Researcher: The target is a HAD family phosphatase from Lentisphaerota.

Target sequence: MAQNRAFIFDMDGTLIDSEQVWIEAIHDALRARNVAVDIAEVARMEYGRSWQDIFAEIKARWPDAYPDRQAMQAVTEKRYNEITAAHDISIPGSMALLRRLLDEGRVVSIVSGSTRGRIREFIEQSGLQDAIGHFVGCEDYQRGKPAPDCFLLGAERLGVKPAQCVVFEDATAGVRAAKAAGMFCVALRRPGAPPQDLWSADLILPDLSLFTEEQLDLLSLFRS

Starting binder sequence: DKKKIIEKFLYEIKYVFAYYFKNSREFIKKIIEVIEKMKNSNDPDEIEKDEKELEKLIKFFIFLFKLFILELKAIIKPQKKKLKKDDDDDDDDD

Predicted structure:
């Protein structure tokens, strides 16, 4: 197999520890509208899901809390920005791998369930504007994870075949999407992370700084 | 709160063992396959190729074992850190 691999990173939960911040921001937004819900319930609604699905559930359960998705999104994003202004939420081992691959001149992209704007903010805040020219946000595809659409679009924009792609992911839906796209999947399971079903991943690491391409070469022996 | 902490700790240990077992099982199957191929061969070049493959498989097994140990240490270390110091930094608990 050729060494012409492309590397695709999920953002939330993989490069940045943003899921907990979104959970807190959503909880604060609901409390601001006098909704009595505990944060564990918000966590169950939020983790690994698209904003569209999260808001649909919020609207069904508390129809009077916010008039529309845009109104709640604005409050939630403002709170998210306030929290992240006070704290660095990048995942150091994942960032170390990302930067190493870029330093080696490798093809790297970001494919996320977040908006293009949020991905661009991450790229800019990380100083990667000149290095990462291709990314996929939730506006770019129809079906969200676990459908393979976002990863297939990522490969298309990079000009590579799915079989050349290595996806780094941390969530059930993302791992399933990567495998449905016909890609290698390296799953990140950080100590203390919420439960996820990562069994279909090709490799599971507690820290992405431990990743090497030799690991994938050896795993290919099982697929012959 | 204490019950939830204990449950999360037990769940993490269960995952560490399960993932190590998953990868190790397939790796052991491949090691046995290569050893059997070497036993049935009389070709020195084929044996040498299989020896190199076996060496790579052993290296990968060692990596999996190191990863298993690292993950166990990570589960233990956060508890030690929390108990050892000062609490200055912080209570992530609330």
């Amino acid at each position: 197999m050729a060494q012409n691999r492309a590397f695709i990173f999920d953002m939330d939960g993989t490069l940045i520890d943003s899921e907990q911040v979104w959970i807190e921001a959503i909880h604060d937004a609901l409390r601001a509208r006098n909704v009595a819900v505990d944060i564990a319930e918000v966590a169950r609604m939020e983790y690994g899901r698209s904003w569209q699905d999260i808001f649909a559930e919020i609207k069904a359960r508390w129809p009077d809390a916010y008039p529309d998705r845009q109104a709640m999104q604005a409050v939630t994003e403002k709170r998210y920005n306030e929290i992240t202004a006070a704290h660095d939420i990048s995942i150091p081992g994942s960032m170390a791998l990302l930067r190493r691959l870029l330093d080696e001149g490798r093809v790297v992209s970001i494919v996320s369930g977040s908006t293009r704007g949020r991905i661009r903010e991450f790229i800019e805040q990380s100083g990667l504007q000149d290095a990462i020219g291709h990314f996929v946000g939730c506006e770019d595809y129809q079906r969200g994870k676990p459908a393979p659409d976002c990863f297939l679009l990522g490969a298309e924009r990079l000009g590579v075949k799915p079989a050349q792609c290595v996806v780094f992911e941390d969530a059930t839906a993302g791992v399933r999407a990567a495998k449905a796209a016909g890609m290698f999947c390296v799953a990140l399971r950080r100590p203390g992370a919420p439960p996820q079903d990562l069994w279909s991943a090709d490799l599971i690491l507690p820290d992405l700084s431990l990743f090497t391409e030799e690991q994938l070469d050896l795993l290919s022996l099982f697929r012959s | 709160d204490k019950k939830k902490i204990i449950e999360k700790f037990l769940y993490e240990i269960k995952y560490v063992f399960a993932y190590y077992f998953k990868n190790s099982r397939e790796f052991i199957k491949k090691i046995i396959e290569v050893i059997e191929k070497m036993k049935n061969s009389n070709d020195p070049d084929e044996i040498e190729k299989d020896e190199k493959e076996l060496e790579k498989l052993i290296k990968f097994f060692i990596f999996l074992f190191k990863l298993f140990i690292l993950e166990l240490k990570a589960i233990i270390k956060p508890q030690k850190k929390k108990l050892k110091k000062d609490d200055d930094d912080d209570d992530d608990d609330d």

Modeller: All the structures and outcomes here are computed predictions, with no measurement of binding behind them.

Researcher: What does K30F/F60P/F63W do to the starting binder?

Modeller: It is predicted to be harmful, so the starting design stays. Neither version docks convincingly, which leaves no contacts to explain the result. Proline at 60 may disrupt the binder's second helix, but its effect cannot be separated from the other swaps.

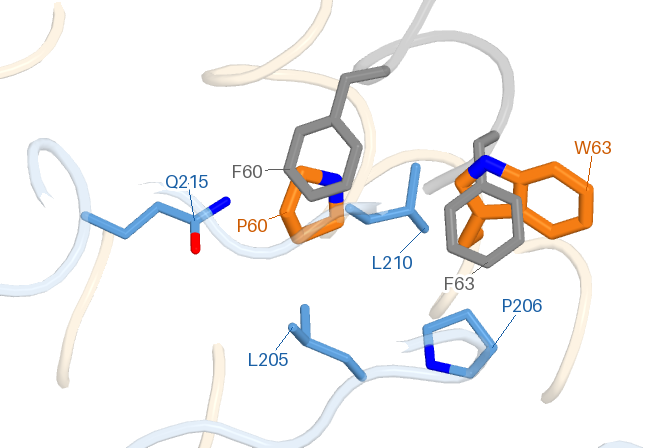
Binder swaps F60P/F63W near target L205, P206, L210 and Q215, with the old binder laid onto the new pose, old side chains gray, new ones orange and target residues blue. Throughout, dashed lines are the polar contacts of just the one model drawn; the text counts only contacts that most of the models share.

Researcher: What about E26P/L70W, one swap in each helix?

Modeller: That pair is predicted to be very helpful, and the mutant becomes the current lead. A defined pose appears, with binder P26 against target F222 and binder W70 against target R189 and P206. Proline offers the aromatic ring a nonpolar surface in place of a charge, while tryptophan's broad face suits arginine and proline. Either swap, or both, could be responsible.

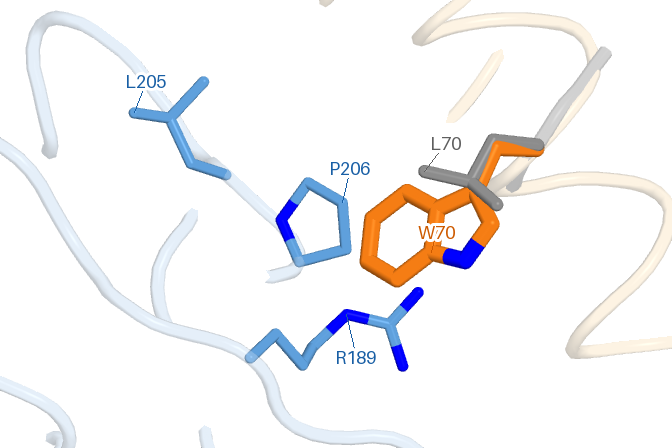
Binder L70W beside target R189, L205 and P206, with the old binder laid onto the new pose.

Researcher: Building on that, how does E53L/F63M fare?

Modeller: These second-helix swaps are predicted to be very harmful. Binder F63 rests on target L205 and Q215, whereas methionine keeps only Q215. Binder E53 has no stable partner, and leucine there only grazes target L218 and L221. The pose also moves, costing binder Y19 its hydrogen bonds to the target backbone at A201 and L203.

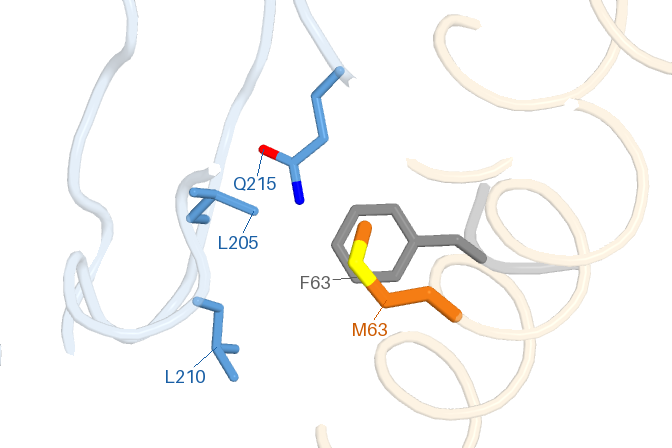
Binder F63M with target L205, L210 and Q215.

Researcher: And K29N/F63M?

Modeller: Again the prediction is strongly harmful, now with no reliable pose. Binder K29, in the first helix, has no lasting target contact, so suspicion falls on losing the ring at 63, though neither mutant tests that alone.

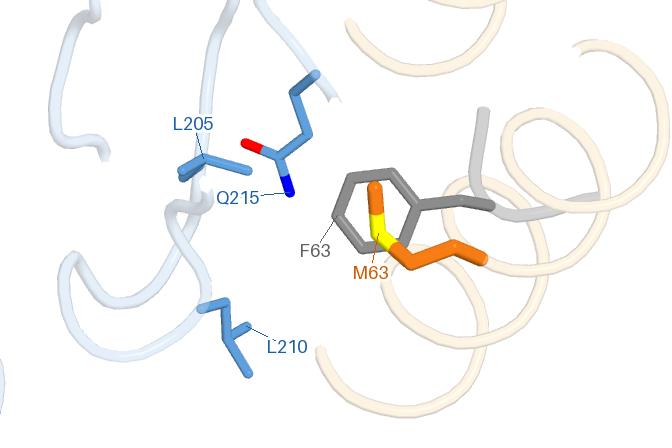
Target L205, L210 and Q215 around binder swap F63M.

Researcher: What happens with A18K/K22F in the first helix?

Modeller: It is predicted to be very harmful. The binder no longer settles into a clear position, although neither A18 nor K22 consistently touches the target in the current lead. The contacts do not explain this one.

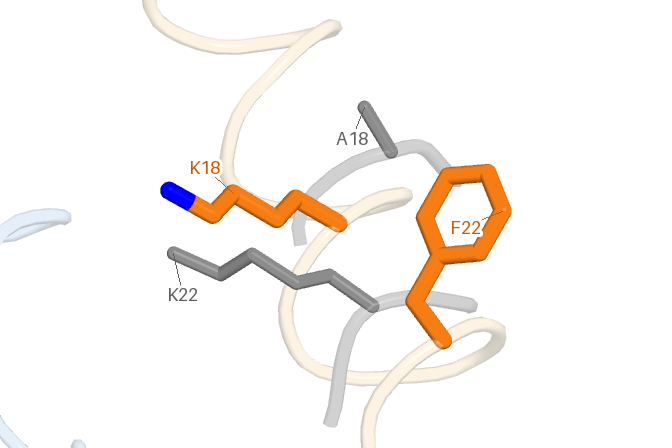
Binder swaps A18K/K22F, with no target residue close enough to be drawn.

Researcher: How about W70Y/E71Q in the second helix?

Modeller: The model predicts a large harmful effect. Binder W70 loses its packing against target R189 and P206, and binder E71 loses its salt bridge to R189. Neither replacement finds a steady partner. As the pose shifts, binder E12 pairs with that arginine instead, apparently without making up for the smaller ring and missing charge.

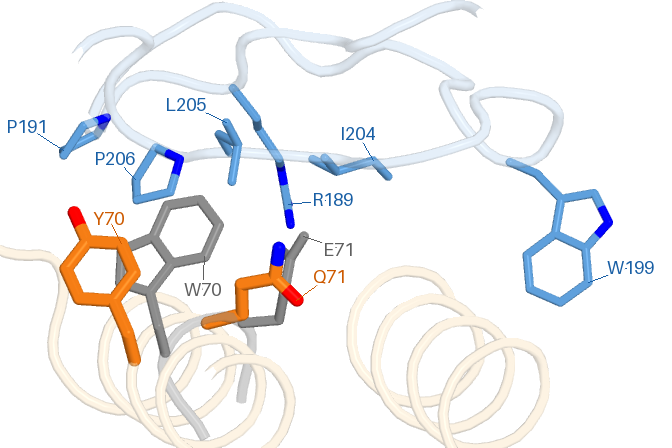
Binder W70Y/E71Q among target residues including R189, L205 and P206.

Researcher: What does V16T/Y19R give?

Modeller: A strongly harmful prediction, with no dependable pose. In the current lead, both first-helix residues lie against target W199, and binder Y19 also meets target I204 and hydrogen-bonds to the nearby backbone. More polar side chains may suit that patch poorly, and arginine could be repelled by target R189.

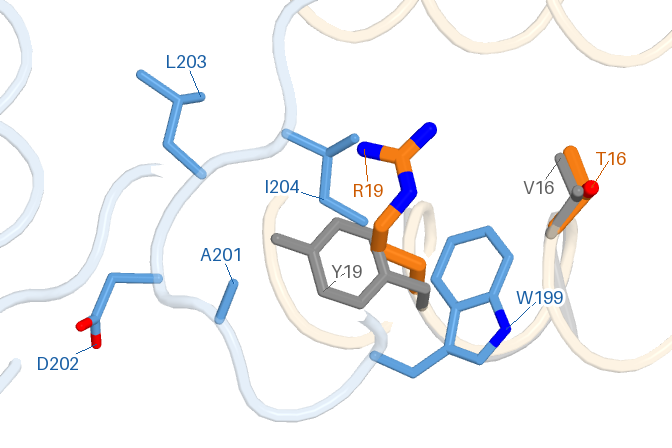
Binder V16T/Y19R laid onto the earlier pose, near target W199, A201, L203 and I204.

Researcher: And A18K/Y19D/L67A?

Modeller: This combination is predicted to be very harmful, and the docking becomes uncertain. It removes binder Y19's ring and hydroxyl, shortens binder L67, which lies against target L205 and P206, and adds a charge at 18. Weakening both helices' contacts at once may be the trouble.

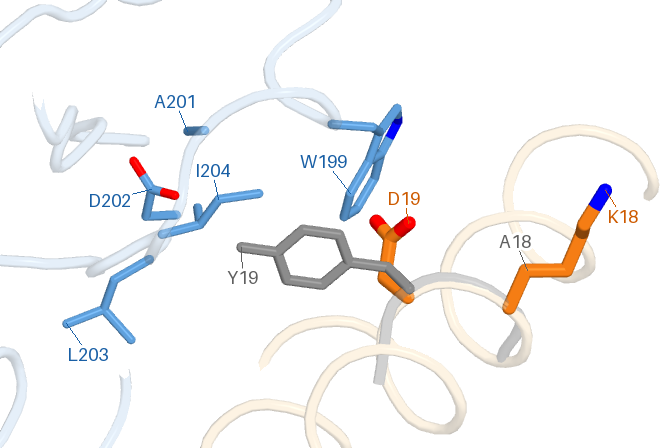
Binder A18K/Y19D laid onto the earlier pose, near target W199, A201, D202 and I204.

Researcher: What comes of F27L/L57V?

Modeller: It is predicted to be markedly harmful. Binder F27, in the first helix, covers target L218, L219 and F222, while leucine only brushes F222. Binder position 57 skims target L218 either way, so the lost coverage at 27 is the likelier cause. The pose shifts too, breaking binder Y19's hydrogen bonds.

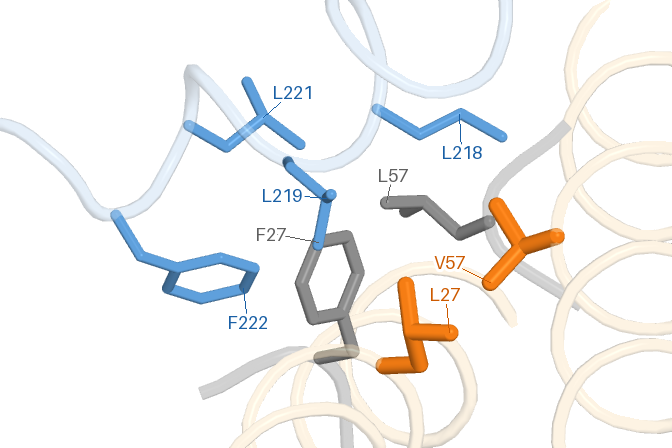
Binder F27L/L57V with target L218, L219, L221 and F222.

Researcher: How does F27Y/F60V/F63M compare with the current lead?

Modeller: The swaps are predicted to be very harmful, leaving no trustworthy pose. These binder phenylalanines all meet the target's helical patch, with F60 against target Q215, L218 and L219. Adding a hydroxyl to one ring and removing the others probably spoils a largely hydrophobic fit.

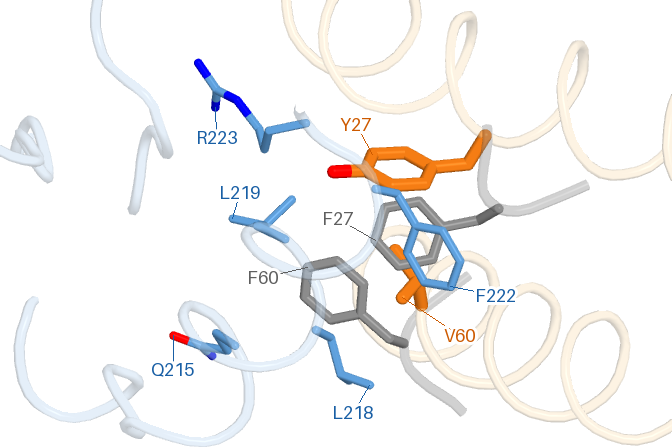
Binder F27Y/F60V with target Q215, L218, L219 and F222.

Researcher: What about V16H/E71D?

Modeller: It is predicted to be harmless but no real gain, so the current lead stays. The shorter acid at binder 71 keeps the salt bridge to target R189. Binder position 16 trades packing against target W199 for a hydrogen bond to R189. Binder A18 and K22 now reach W199, while binder Y19 loses its bond to target L203. The gains and losses seem to cancel.

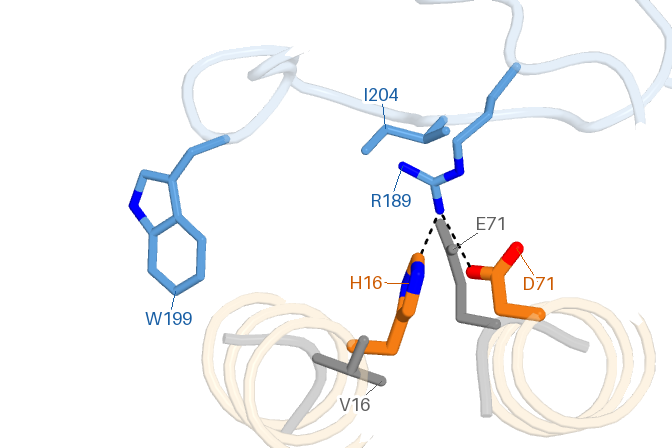
Binder V16H/E71D with target R189, W199 and I204.

Researcher: And Y19L/P26V?

Modeller: The prediction is strongly harmful, with no clear placement of the binder. Leucine cannot make the side-chain hydrogen bonds that binder Y19 offers the target backbone, and valine replaces the proline that meets target F222. Staying hydrophobic appears insufficient for at least one of these positions.

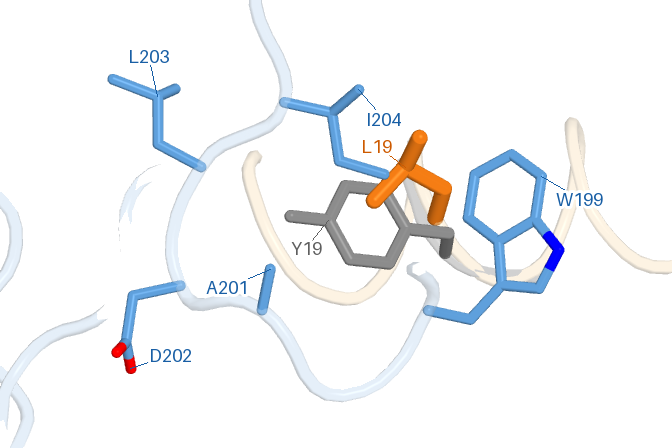
Binder Y19L laid onto the earlier pose, near target W199, A201, L203 and I204.

Researcher: What does K8D/F27I/E71T do?

Modeller: It is predicted to be very harmful. Binder I27 keeps target F222 but lets go of L218 and L219, threonine at 71 gives up the salt bridge, and binder position 8 loses a faint touch on target P195. The shifted pose brings new contacts, including binder Y11 with P195, but sacrifices binder Y19's hydrogen bonds.

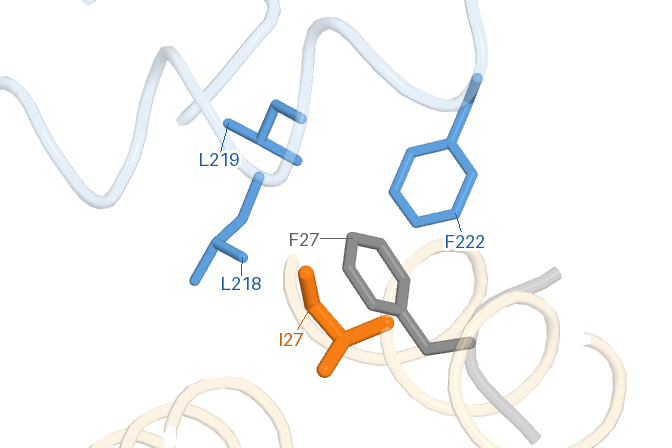
Binder F27I with target L218, L219 and F222.

Researcher: How about Y20F/F63K?

Modeller: A large harmful effect is predicted, and no convincing pose remains. Binder Y20 only brushes target W199 and I204. The more drastic change is at binder 63, where a charged side chain replaces a ring beside target L205, plausibly a poor match for that nonpolar neighbour.

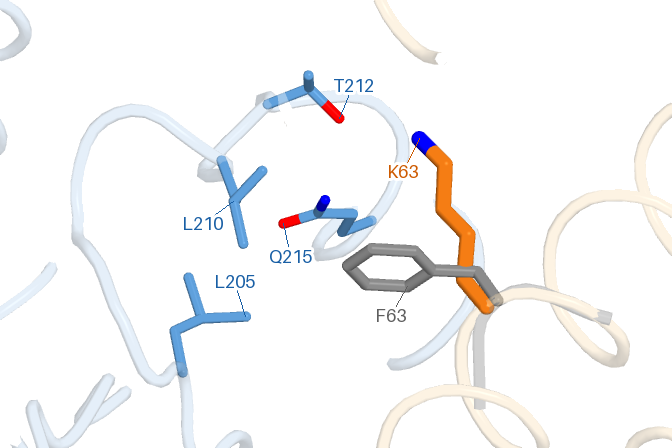
Binder F63K laid onto the earlier pose, near target L205, L210, T212 and Q215.

Researcher: And Y15F/F60S/E71K?

Modeller: That too is predicted to be very harmful, with the binder's position unresolved. Binder 15 retains a ring where it meets target W199 in the current lead. However, serine removes binder F60's hydrophobic bulk, and lysine at 71 puts a positive charge where an acid pairs with target R189. Either could be costly.

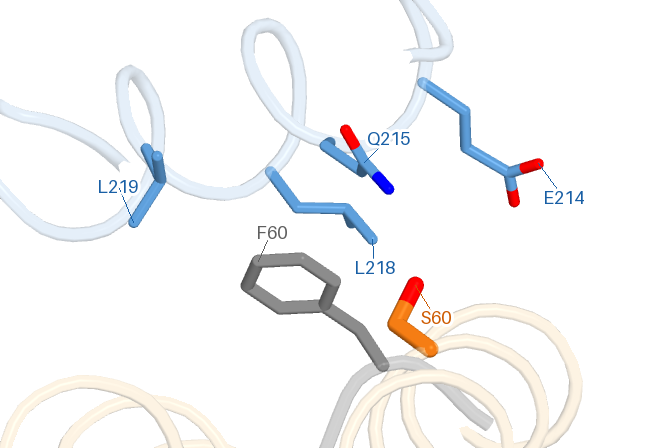
Binder F60S with target E214, Q215, L218 and L219.

Researcher: What happens with Y19R/L57A/L64A?

Modeller: It comes out as strongly harmful in the prediction. As in the other mutant with arginine at 19, there is no reliable pose. Binder L57 and L64 only graze target L218 and L203, respectively, though trimming them might also loosen the binder's own core.

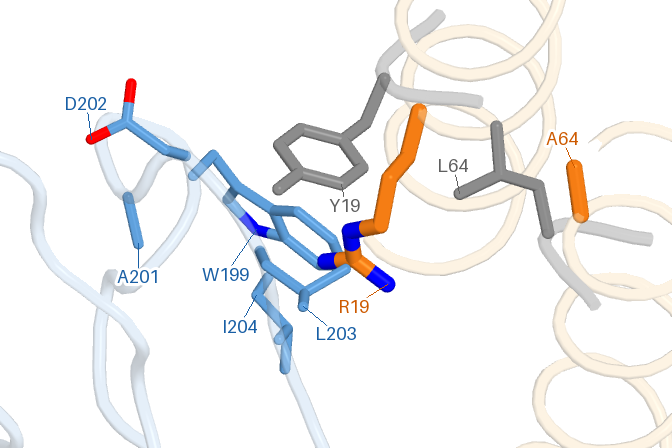
Binder Y19R/L64A laid onto the earlier pose, near target W199, D202, L203 and I204.

Researcher: What about Y19D/F27I/I76F?

Modeller: It is predicted to be helpful, and this mutant becomes the current lead. The pose shifts so that binder D19 forms a salt bridge with target R189 while still touching I204. Binder K22 takes over tyrosine's contacts with target W199 and the A201 backbone, and binder Y15 moves from W199 to R189. Binder I27 holds only target L219, binder F63 leaves target L205 and Q215, and position 76 has no steady contact before or after.

Y19D and F27I each appear earlier in mutants predicted to be very harmful, so context seems to matter. The new salt bridge is a plausible contributor, but no swap is tested alone.

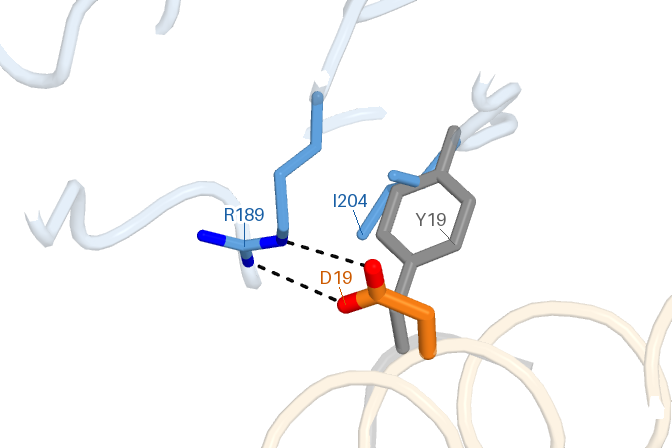
Binder Y19D beside target R189 and I204, with the old binder laid onto the new pose.

Researcher: From there, what does Y15W/K22R/N23D do?

Modeller: These first-helix swaps are predicted to be very harmful, so they are not kept. The contacts do not show why. Binder 15 still meets target R189, binder 22 still bonds to the target backbone at W199 and A201, and binder 23 still touches target L203 and bonds to the I204 backbone. Burying a charge at 23 might carry a cost, but that is conjecture.

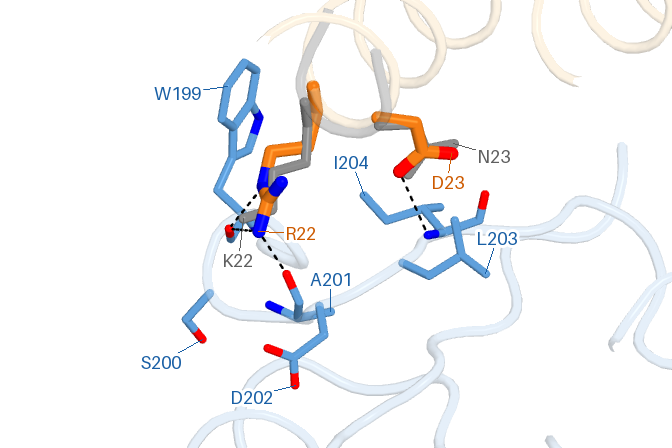
Binder K22R/N23D with target W199, A201, D202, L203 and I204.

Researcher: Which design is best overall?

Modeller: The one carrying E26P/L70W and Y19D/F27I/I76F. It is predicted to be far better than the start, with a confidently modelled interface.

Final binder sequence: DKKKIIEKFLYEIKYVFADYFKNSRPIIKKIIEVIEKMKNSNDPDEIEKDEKELEKLIKFFIFLFKLFIWELKAIFKPQKKKLKKDDDDDDDDD

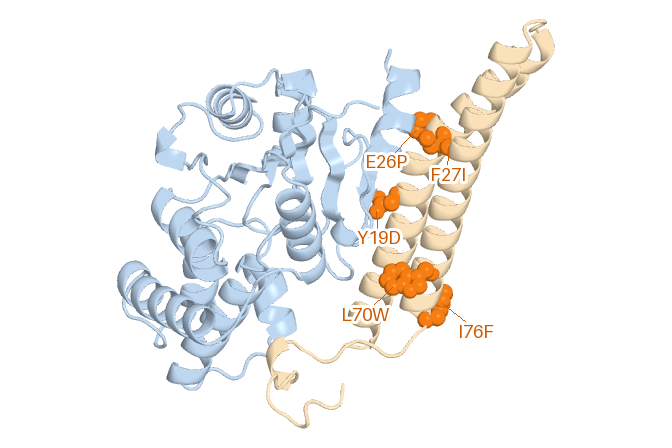
The whole final complex, with the target pale blue, the binder pale orange and side chains that differ from the start as orange spheres.

Researcher: What does this target want from a binder?

Modeller: The predictions favor an acid paired with target R189 and an aromatic ring against it, supplied here by binder D19 and Y15. Along target W199 to I204, they favor side chains that both pack and hydrogen-bond to the backbone, as binder K22 and N23 do. Binder Y11 plays a similar role at target A193 and P195.

They also favor nonpolar cover for target L218, L219 and F222, provided by binder P26, I27, L57 and F60. Binder F63 extends that surface to target L210, and binder L67 to target P206.

The warnings all come from combined swaps, mostly in the earlier pose. They argue against removing the rings at binder 60 and 63, putting arginine at 19, dropping the acid at 71, or changing 15, 22 and 23 together. Since the pose can shift, a swap that fares poorly in one combination may still belong in another.